# Shaping a minibinder against D-ribose pyranase

The target is D-ribose pyranase from Yersinia pseudotuberculosis serotype IB.

Target sequence: MKKGVLLNADISAVISRLGHTDQIVIGDAGLPIPATTTRIDLALTRGVPGFLQVVDVVTQEMQVENAYLAEEIVKNNPQLHEALLVLLTQLEQRQENQIALRYISHEAFKEQTKQSRAVIRSGECSPFANIILGSGVTF

Starting binder sequence: GGGDDDADAEALAMMKKYLKKAKKAAKKLKKSGKNPDYFNEFPNHFWRFLKYRAKLPKDDAEANELLSLFRKLFKKAVRYYQQ

Predicted starting complex, target first:
Amino acid sequence: MKKGVLLNADISAVISRLGHTDQIVIGDAGLPIPATTTRIDLALTRGVPGFLQVVDVVTQEMQVENAYLAEEIVKNNPQLHEALLVLLTQLEQRQENQIALRYISHEAFKEQTKQSRAVIRSGECSPFANIILGSGVTF
Amino acid sequence: GGGDDDADAEALAMMKKYLKKAKKAAKKLKKSGKNPDYFNEFPNHFWRFLKYRAKLPKDDAEANELLSLFRKLFKKAVRYYQQ
Repeated sequence: MKKGVLLNADISAVISRLGHTDQIVIGDAGLPIPATTTRIDLALTRGVPGFLQVVDVVTQEMQVENAYLAEEIVKNNPQLHEALLVLLTQLEQRQENQIALRYISHEAFKEQTKQSRAVIRSGECSPFANIILGSGVTF
Repeated sequence: GGGDDDADAEALAMMKKYLKKAKKAAKKLKKSGKNPDYFNEFPNHFWRFLKYRAKLPKDDAEANELLSLFRKLFKKAVRYYQQ
């Protein structure tokens, strides 16, 4: 079997193909997924897998230099938002880089999602639990 | 002291620094209204604040007070931006 934390074949294939500045999206169960992007649907049932769990596992394999969140997460999902910021700090430490974090409107978030290489759907049922991850380089 | 006391004092000083930056950004947002760049300053300052909070014990009383203050300011800044 595959060693390491990330076992999902479809996610592994997408990550292996990422170039600098390519983007992927990890979203809650309700995020609209554009027809122009690859859908990777992990949702089994409500809350499974959780959004933060998916972000943590995916970022074990992906170098991240940019992240985008909807502005609306701050008011409507503050506890998950704080936990996500902690996770991003841990990611910066592992990568030994600085991640540029930007908050954009949810409408702009949905528009930018159209340019992503894949949208990974979690079972998360809390609002605005979505992140766009921009690929960096290790060199 | 020693190295641990100096590191803790530095972490608290950095937490206070980012809280002060957030207070200045809140005043700018209140006066200028819905400026997305001023809004973006808050969660970014909060993110760096949390980085230094993590370097202190979970039961550190001063760090917990600063965190409570930042959360209250954050709720206020959201109201300025959205209404």

Every structure and binding outcome described here is a computational prediction, not a measurement.

## The rim and the central pocket

How would you characterise the impact of the binder changes D37Q + Y81N on the bound state?

Result: It is predicted to be greatly destabilised, so the starting design remains the current lead. Neutral Q37 in helix 2 loses the salt bridge to target R102, while the shorter N81 in helix 3 neither touches nor hydrogen-bonds to target E71. Binder N40 also lets go of target Y103. Either change could be responsible.

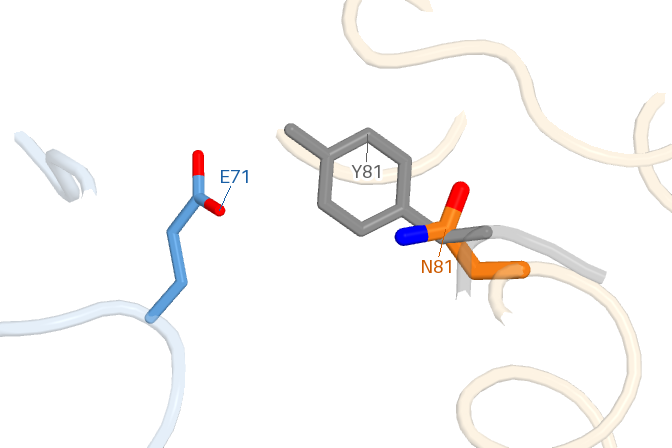
Y81N beside target E71, with the old side chain in gray, the new one in orange and the target in blue. Here and below, any dashes link polar atoms that lie close in one sampled model; only those that persist from model to model count as bonds in the text.

Does binding survive W47Y + R48L intact?

Result: No, predicted binding weakens sharply. In helix 2, binder W47 fills a pocket formed by target L85, L88, E92, I99 and L101. Y47 hydrogen-bonds to target E92 but here loses L85, I99 and L101. Uncharged L48 gives up the salt bridge to target E92, which may have helped seat the helix.

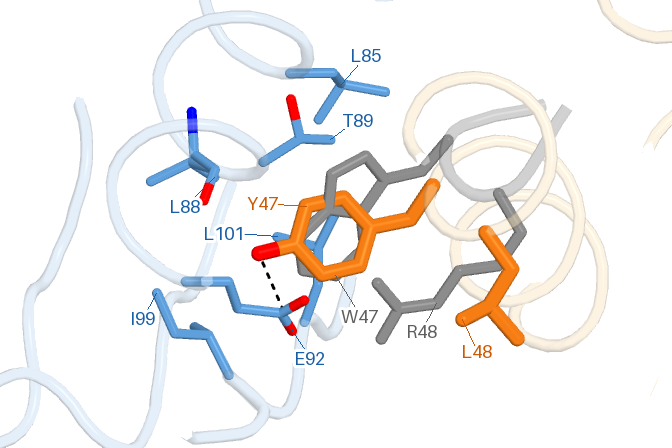
W47Y + R48L with target L85, L88, T89, E92, I99 and L101.

Does D37Q + F39A + F46R + R71N strengthen binding to the target?

Result: No, modelled binding gets much weaker, and the binder cannot be placed reliably. The variant removes the side chains that pair with target R102 and E82, along with rings that cover target V74 and L85. Losing charge pairing and hydrophobic packing together is probably too much.

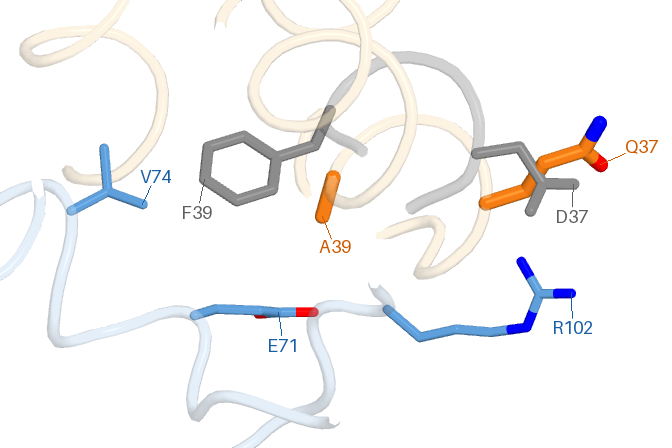
F39A + D37Q with target E71, V74 and R102.

Will the target be bound less tightly after W47E + Q82E?

Result: Yes, far less tightly, according to the prediction. Binder E47 rests only against target T89 and brings a negative charge close to target E92. An emptied pocket and charge repulsion likely outweigh the new salt bridge from binder E82 to target K75.

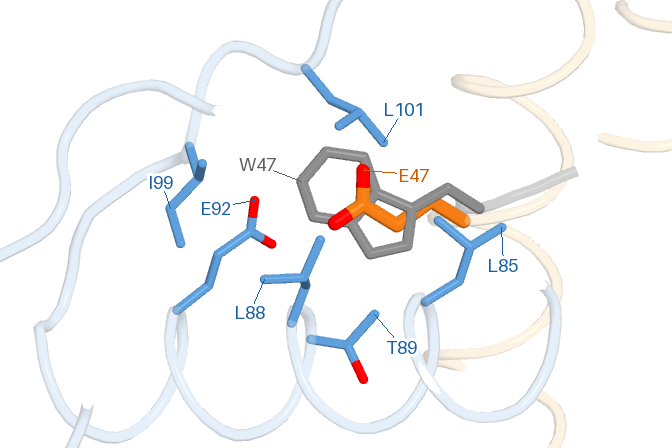
W47E with target L85, L88, T89, E92, I99 and L101.

What effect does N44L + F46L have on affinity?

Result: Predicted affinity decreases steeply, and no trustworthy bound arrangement emerges. In the current lead, N44 hydrogen-bonds to the backbone of target L101, and F46 lies against target E82 and L85. A leucine side chain offers neither a hydrogen bond nor a broad ring, which may explain the loss.

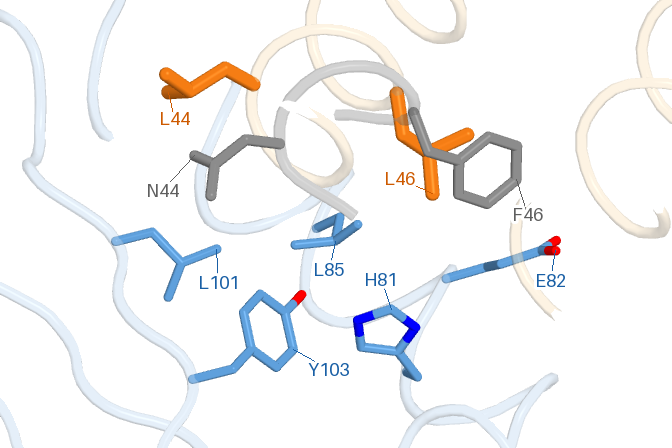
F46L + N44L with target H81, E82, L85, L101 and Y103.

## Around target V74, K75 and Y103

If P43L + V78T were made, would binding suffer?

Result: No, binding is expected to improve, and this variant becomes the current lead. Binder P43 touches only target Y103, whereas L43 also reaches V74. In helix 3, T78 gives up most of valine's packing against target V74 and K75, and binder F39 loses its contacts too. Leucine plausibly helps by spanning a hydrophobic patch and suiting a helix better than proline, although neither change is tested alone.

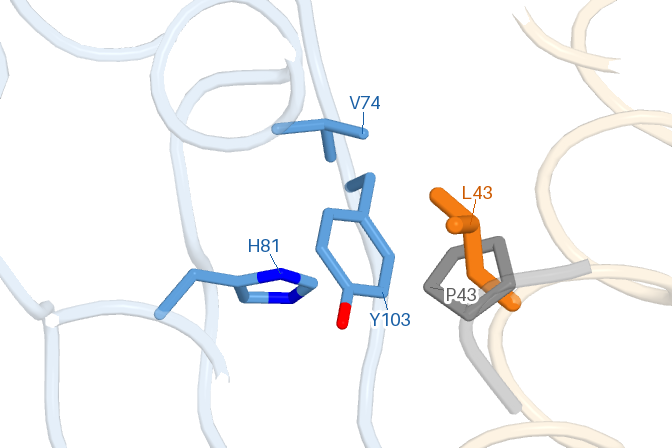
P43L with target V74, H81 and Y103.

How does P57A + Q82F affect the bound state?

Result: It is slightly stabilised in the model, and both changes join the current lead. F82 in helix 3 keeps glutamine's contact with target K75 and adds E71, perhaps by lying along the carbon portions of those charged side chains. Binder loop position 57 has no lasting target contact before or after.

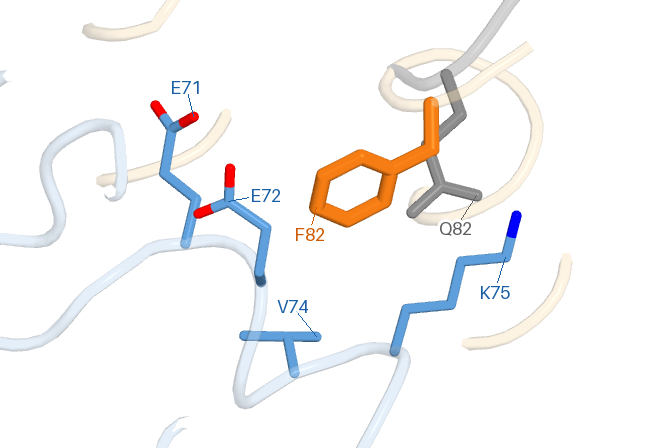
Q82F with target E71, E72, V74 and K75.

Does binding come through N40E + F46V intact?

Result: No, it is predicted to weaken greatly. Binder E40 gains a salt bridge to target R102, but binder D37 loses its own, so one pairing merely replaces another. Meanwhile, the small V46 loses phenylalanine's packing against target E82 and L85, a likely cost.

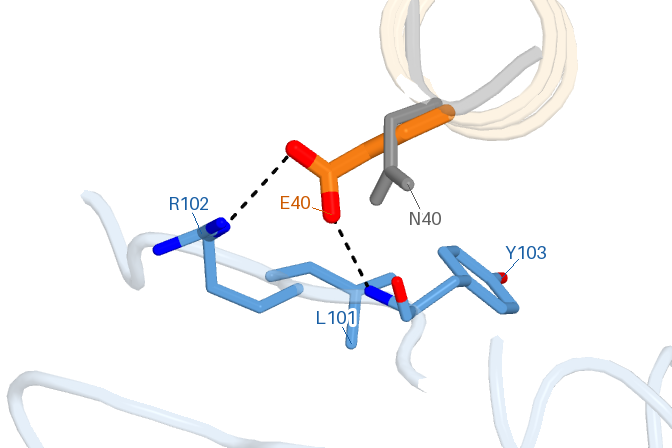
N40E with target L101, R102 and Y103.

## The pocket and its neighbouring strand

Does W47Y + F82A strengthen binding?

Result: No, computed binding stays about the same, and the current lead is kept. Y47 lies against target L85, L88, T89 and L101, and a hydrogen bond to E92 replaces tryptophan's bonds to T89 and the L85 backbone. Binder A82 no longer reaches target E71 or K75. With binder R48 present, tyrosine appears to fill the pocket adequately.

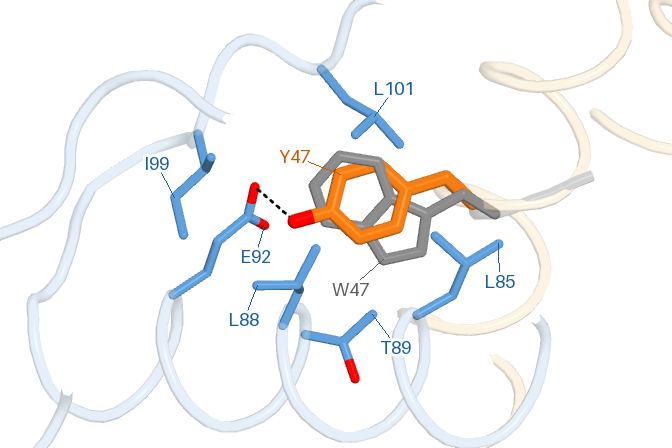
W47Y among target L85, L88, T89, E92, I99 and L101.

Will the target be held less tightly after D37W + W47Y?

Result: No, about equally tightly in the prediction, and neither change is adopted. Y47 again occupies the pocket and hydrogen-bonds to target E92. W37 leans against target R102 in place of the salt bridge, while binder R48 gains contacts with target Q98 and the I99 backbone. These additions may offset the lost charge pair.

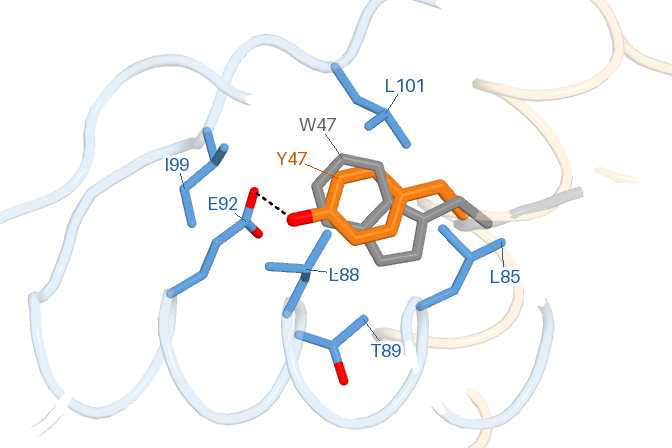
W47Y in this variant, with target L85, L88, T89, E92, I99 and L101.

How would you evaluate the effect of L43Q + N44V + W47V + R48H on affinity?

Result: Computed affinity falls a long way, and the binder's placement becomes uncertain. Helix 2 loses the leucine over target V74 and Y103, the asparagine bonded to L101, the pocket ring and the arginine paired with E92. Valine is probably too small for the pocket, but no single change can take the blame.

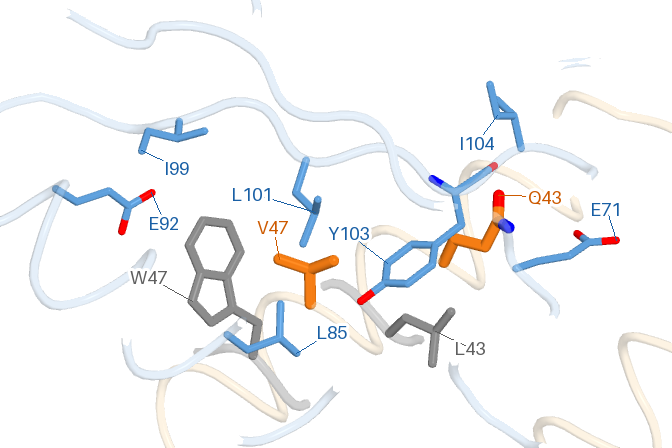
W47V + L43Q with target E71, L85, E92, I99, L101, Y103 and I104.

If P36Y + L43V + K51Q + Y81K were made, would binding suffer?

Result: Yes, predicted binding would suffer badly. Where proline only grazes the target, Y36 meets target E71, I104 and S105, and binder Q51 adds hydrogen bonds to target T89 and E92. However, the shorter V43 loses target V74, and K81 loses tyrosine's packing and hydrogen bond with target E71. Those losses seem to matter more than the gains.

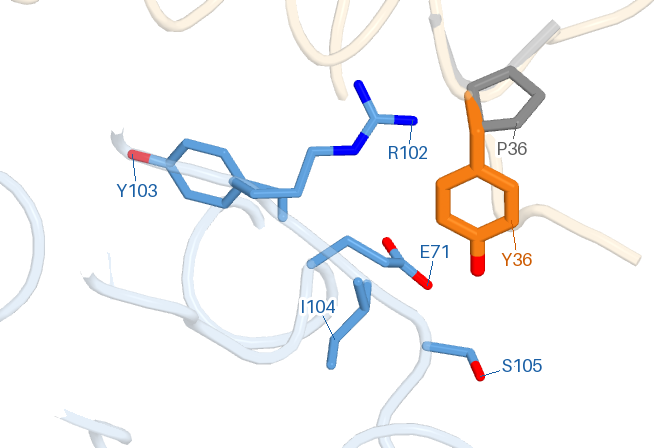
P36Y with target E71, R102, Y103, I104 and S105.

What is the impact of N40D + L43H on the bound state?

Result: The modelled complex is strongly destabilised. D40 keeps asparagine's contacts and pairs with target R102, but binder D37 again loses its salt bridge. H43 still touches target V74 and Y103, so the contacts alone do not explain so large a drop. Polar histidine may suit that patch less well than leucine.

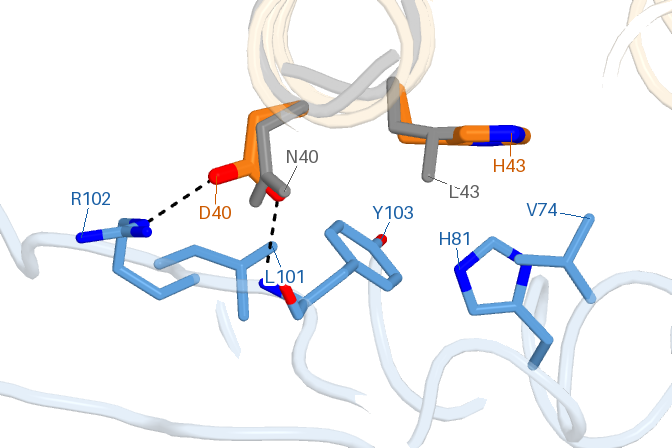
N40D + L43H with target V74, H81, L101, R102 and Y103.

Does binding survive N40Y + K51N intact?

Result: Not quite, as it is predicted to weaken slightly, and the current lead stays. Y40 trades the hydrogen bond to the backbone of target Y103 for one to E71, and binder D37 parts from target R102. N51 keeps contact with target T89 and adds a hydrogen bond there. The new bonds may partly compensate for the losses.

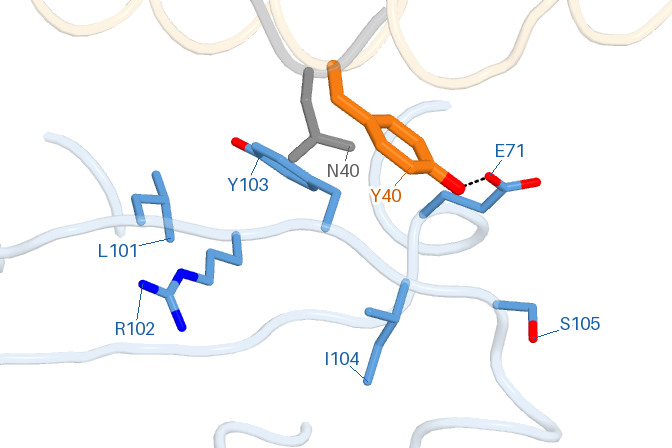
N40Y with target E71, L101, R102, Y103, I104 and S105.

## Along the target helix from L85 to Q93

Does K34R + W47Y + K51F + S68A strengthen binding?

Result: Yes, predicted binding strengthens slightly, and the current lead takes on all four changes. R34, in a binder loop, forms a salt bridge to target E71 that lysine does not. Y47 fills the pocket and hydrogen-bonds to target E92, while F51 extends lysine's contact with target T89 to E92 and Q93. Binder position 68 stays out of the interface. The new charge pair and broader packing are plausible contributors, though neither is isolated.

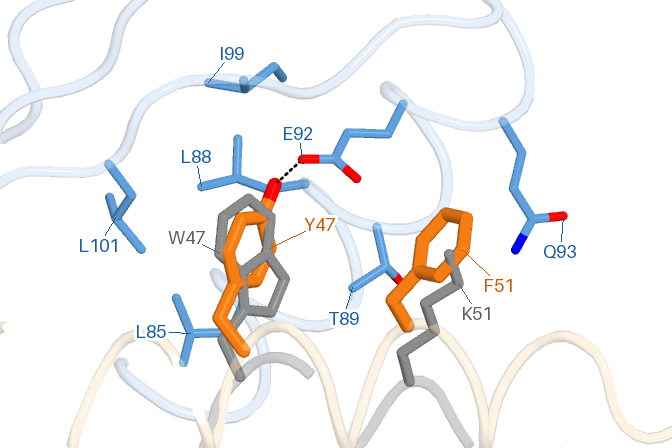
W47Y + K51F with target L85, L88, T89, E92, Q93, I99 and L101.

Will the target be bound less tightly after L50I + K55R?

Result: No, the model has it bound about equally tightly, so the current lead is unchanged. I50 keeps leucine's contact with target L85 and adds V86, while binder F51 slips off target E92. R55, like lysine, only brushes target Q93. Both changes preserve side-chain character, which probably explains the similar outcome.

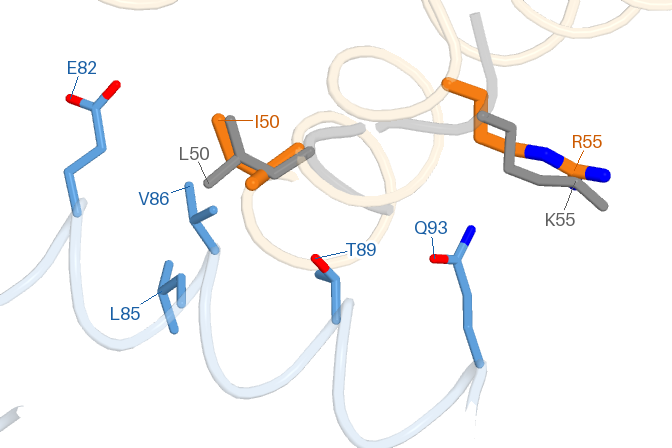
L50I + K55R with target E82, L85, V86, T89 and Q93.

What does N40D + N44L + Y47L + F51Y do to affinity?

Result: Predicted affinity decreases greatly, with no dependable placement of the binder. The variant removes the pocket ring and the asparagine bonded to target L101, and puts another acid near binder D37. Any of these could contribute.

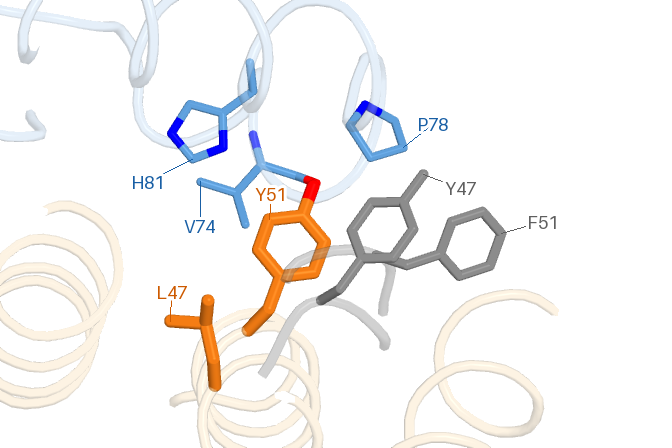
Y47L + F51Y with target V74, P78 and H81, the old binder laid onto the new pose.

## The whole interface

The best design carries K34R + P43L + W47Y + K51F + P57A + S68A + V78T + Q82F. It is predicted to bind far better than the starting design, through a confidently modelled interface.

Final binder sequence: GGGDDDADAEALAMMKKYLKKAKKAAKKLKKSGRNPDYFNEFLNHFYRFLFYRAKLAKDDAEANELLALFRKLFKKATRYYFQ

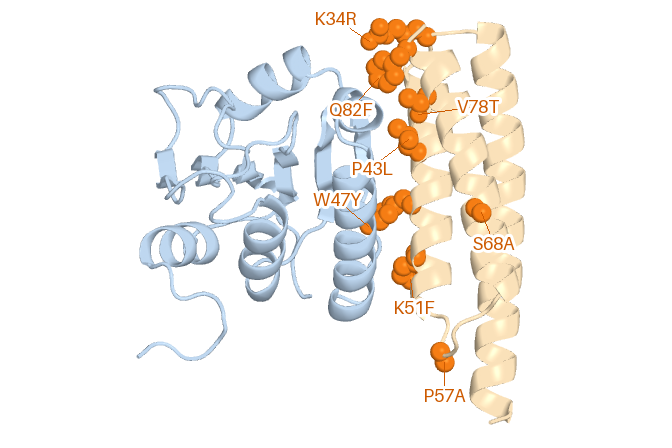
The final complex, with the target in pale blue, the binder in pale orange and side chains that differ from the start as orange spheres.

## What this target wants from a binder

The predictions favour a hydrophobic face on binder helix 2. That means leucine at 43 across target V74 and Y103, phenylalanine at 46 against target E82 and L85, and tryptophan or tyrosine at 47 in the pocket. Leucine or isoleucine serves at 50, and phenylalanine fits at 51. On helix 3, binder F74 covers target V74 and H81, while the ring at binder position 82 appears optional.

Around this core, the favoured designs keep well-matched polar partners. Binder R48 and R71 pair with target E92 and E82, binder Y81 and R34 engage target E71, and binder N40 and N44 hydrogen-bond to the target backbone at Y103 and L101. Binder D37 pairs with target R102, although tryptophan is tolerated there alongside W47Y.

Because the changes come in groups, the warnings are inferences. The predictions disfavour variants that lose the ring at binder position 46, 47 or 81, replace N44 or R48, put an acid at 40, or make L43 smaller or polar. New contacts at the rim do not rescue the variants that give up these features.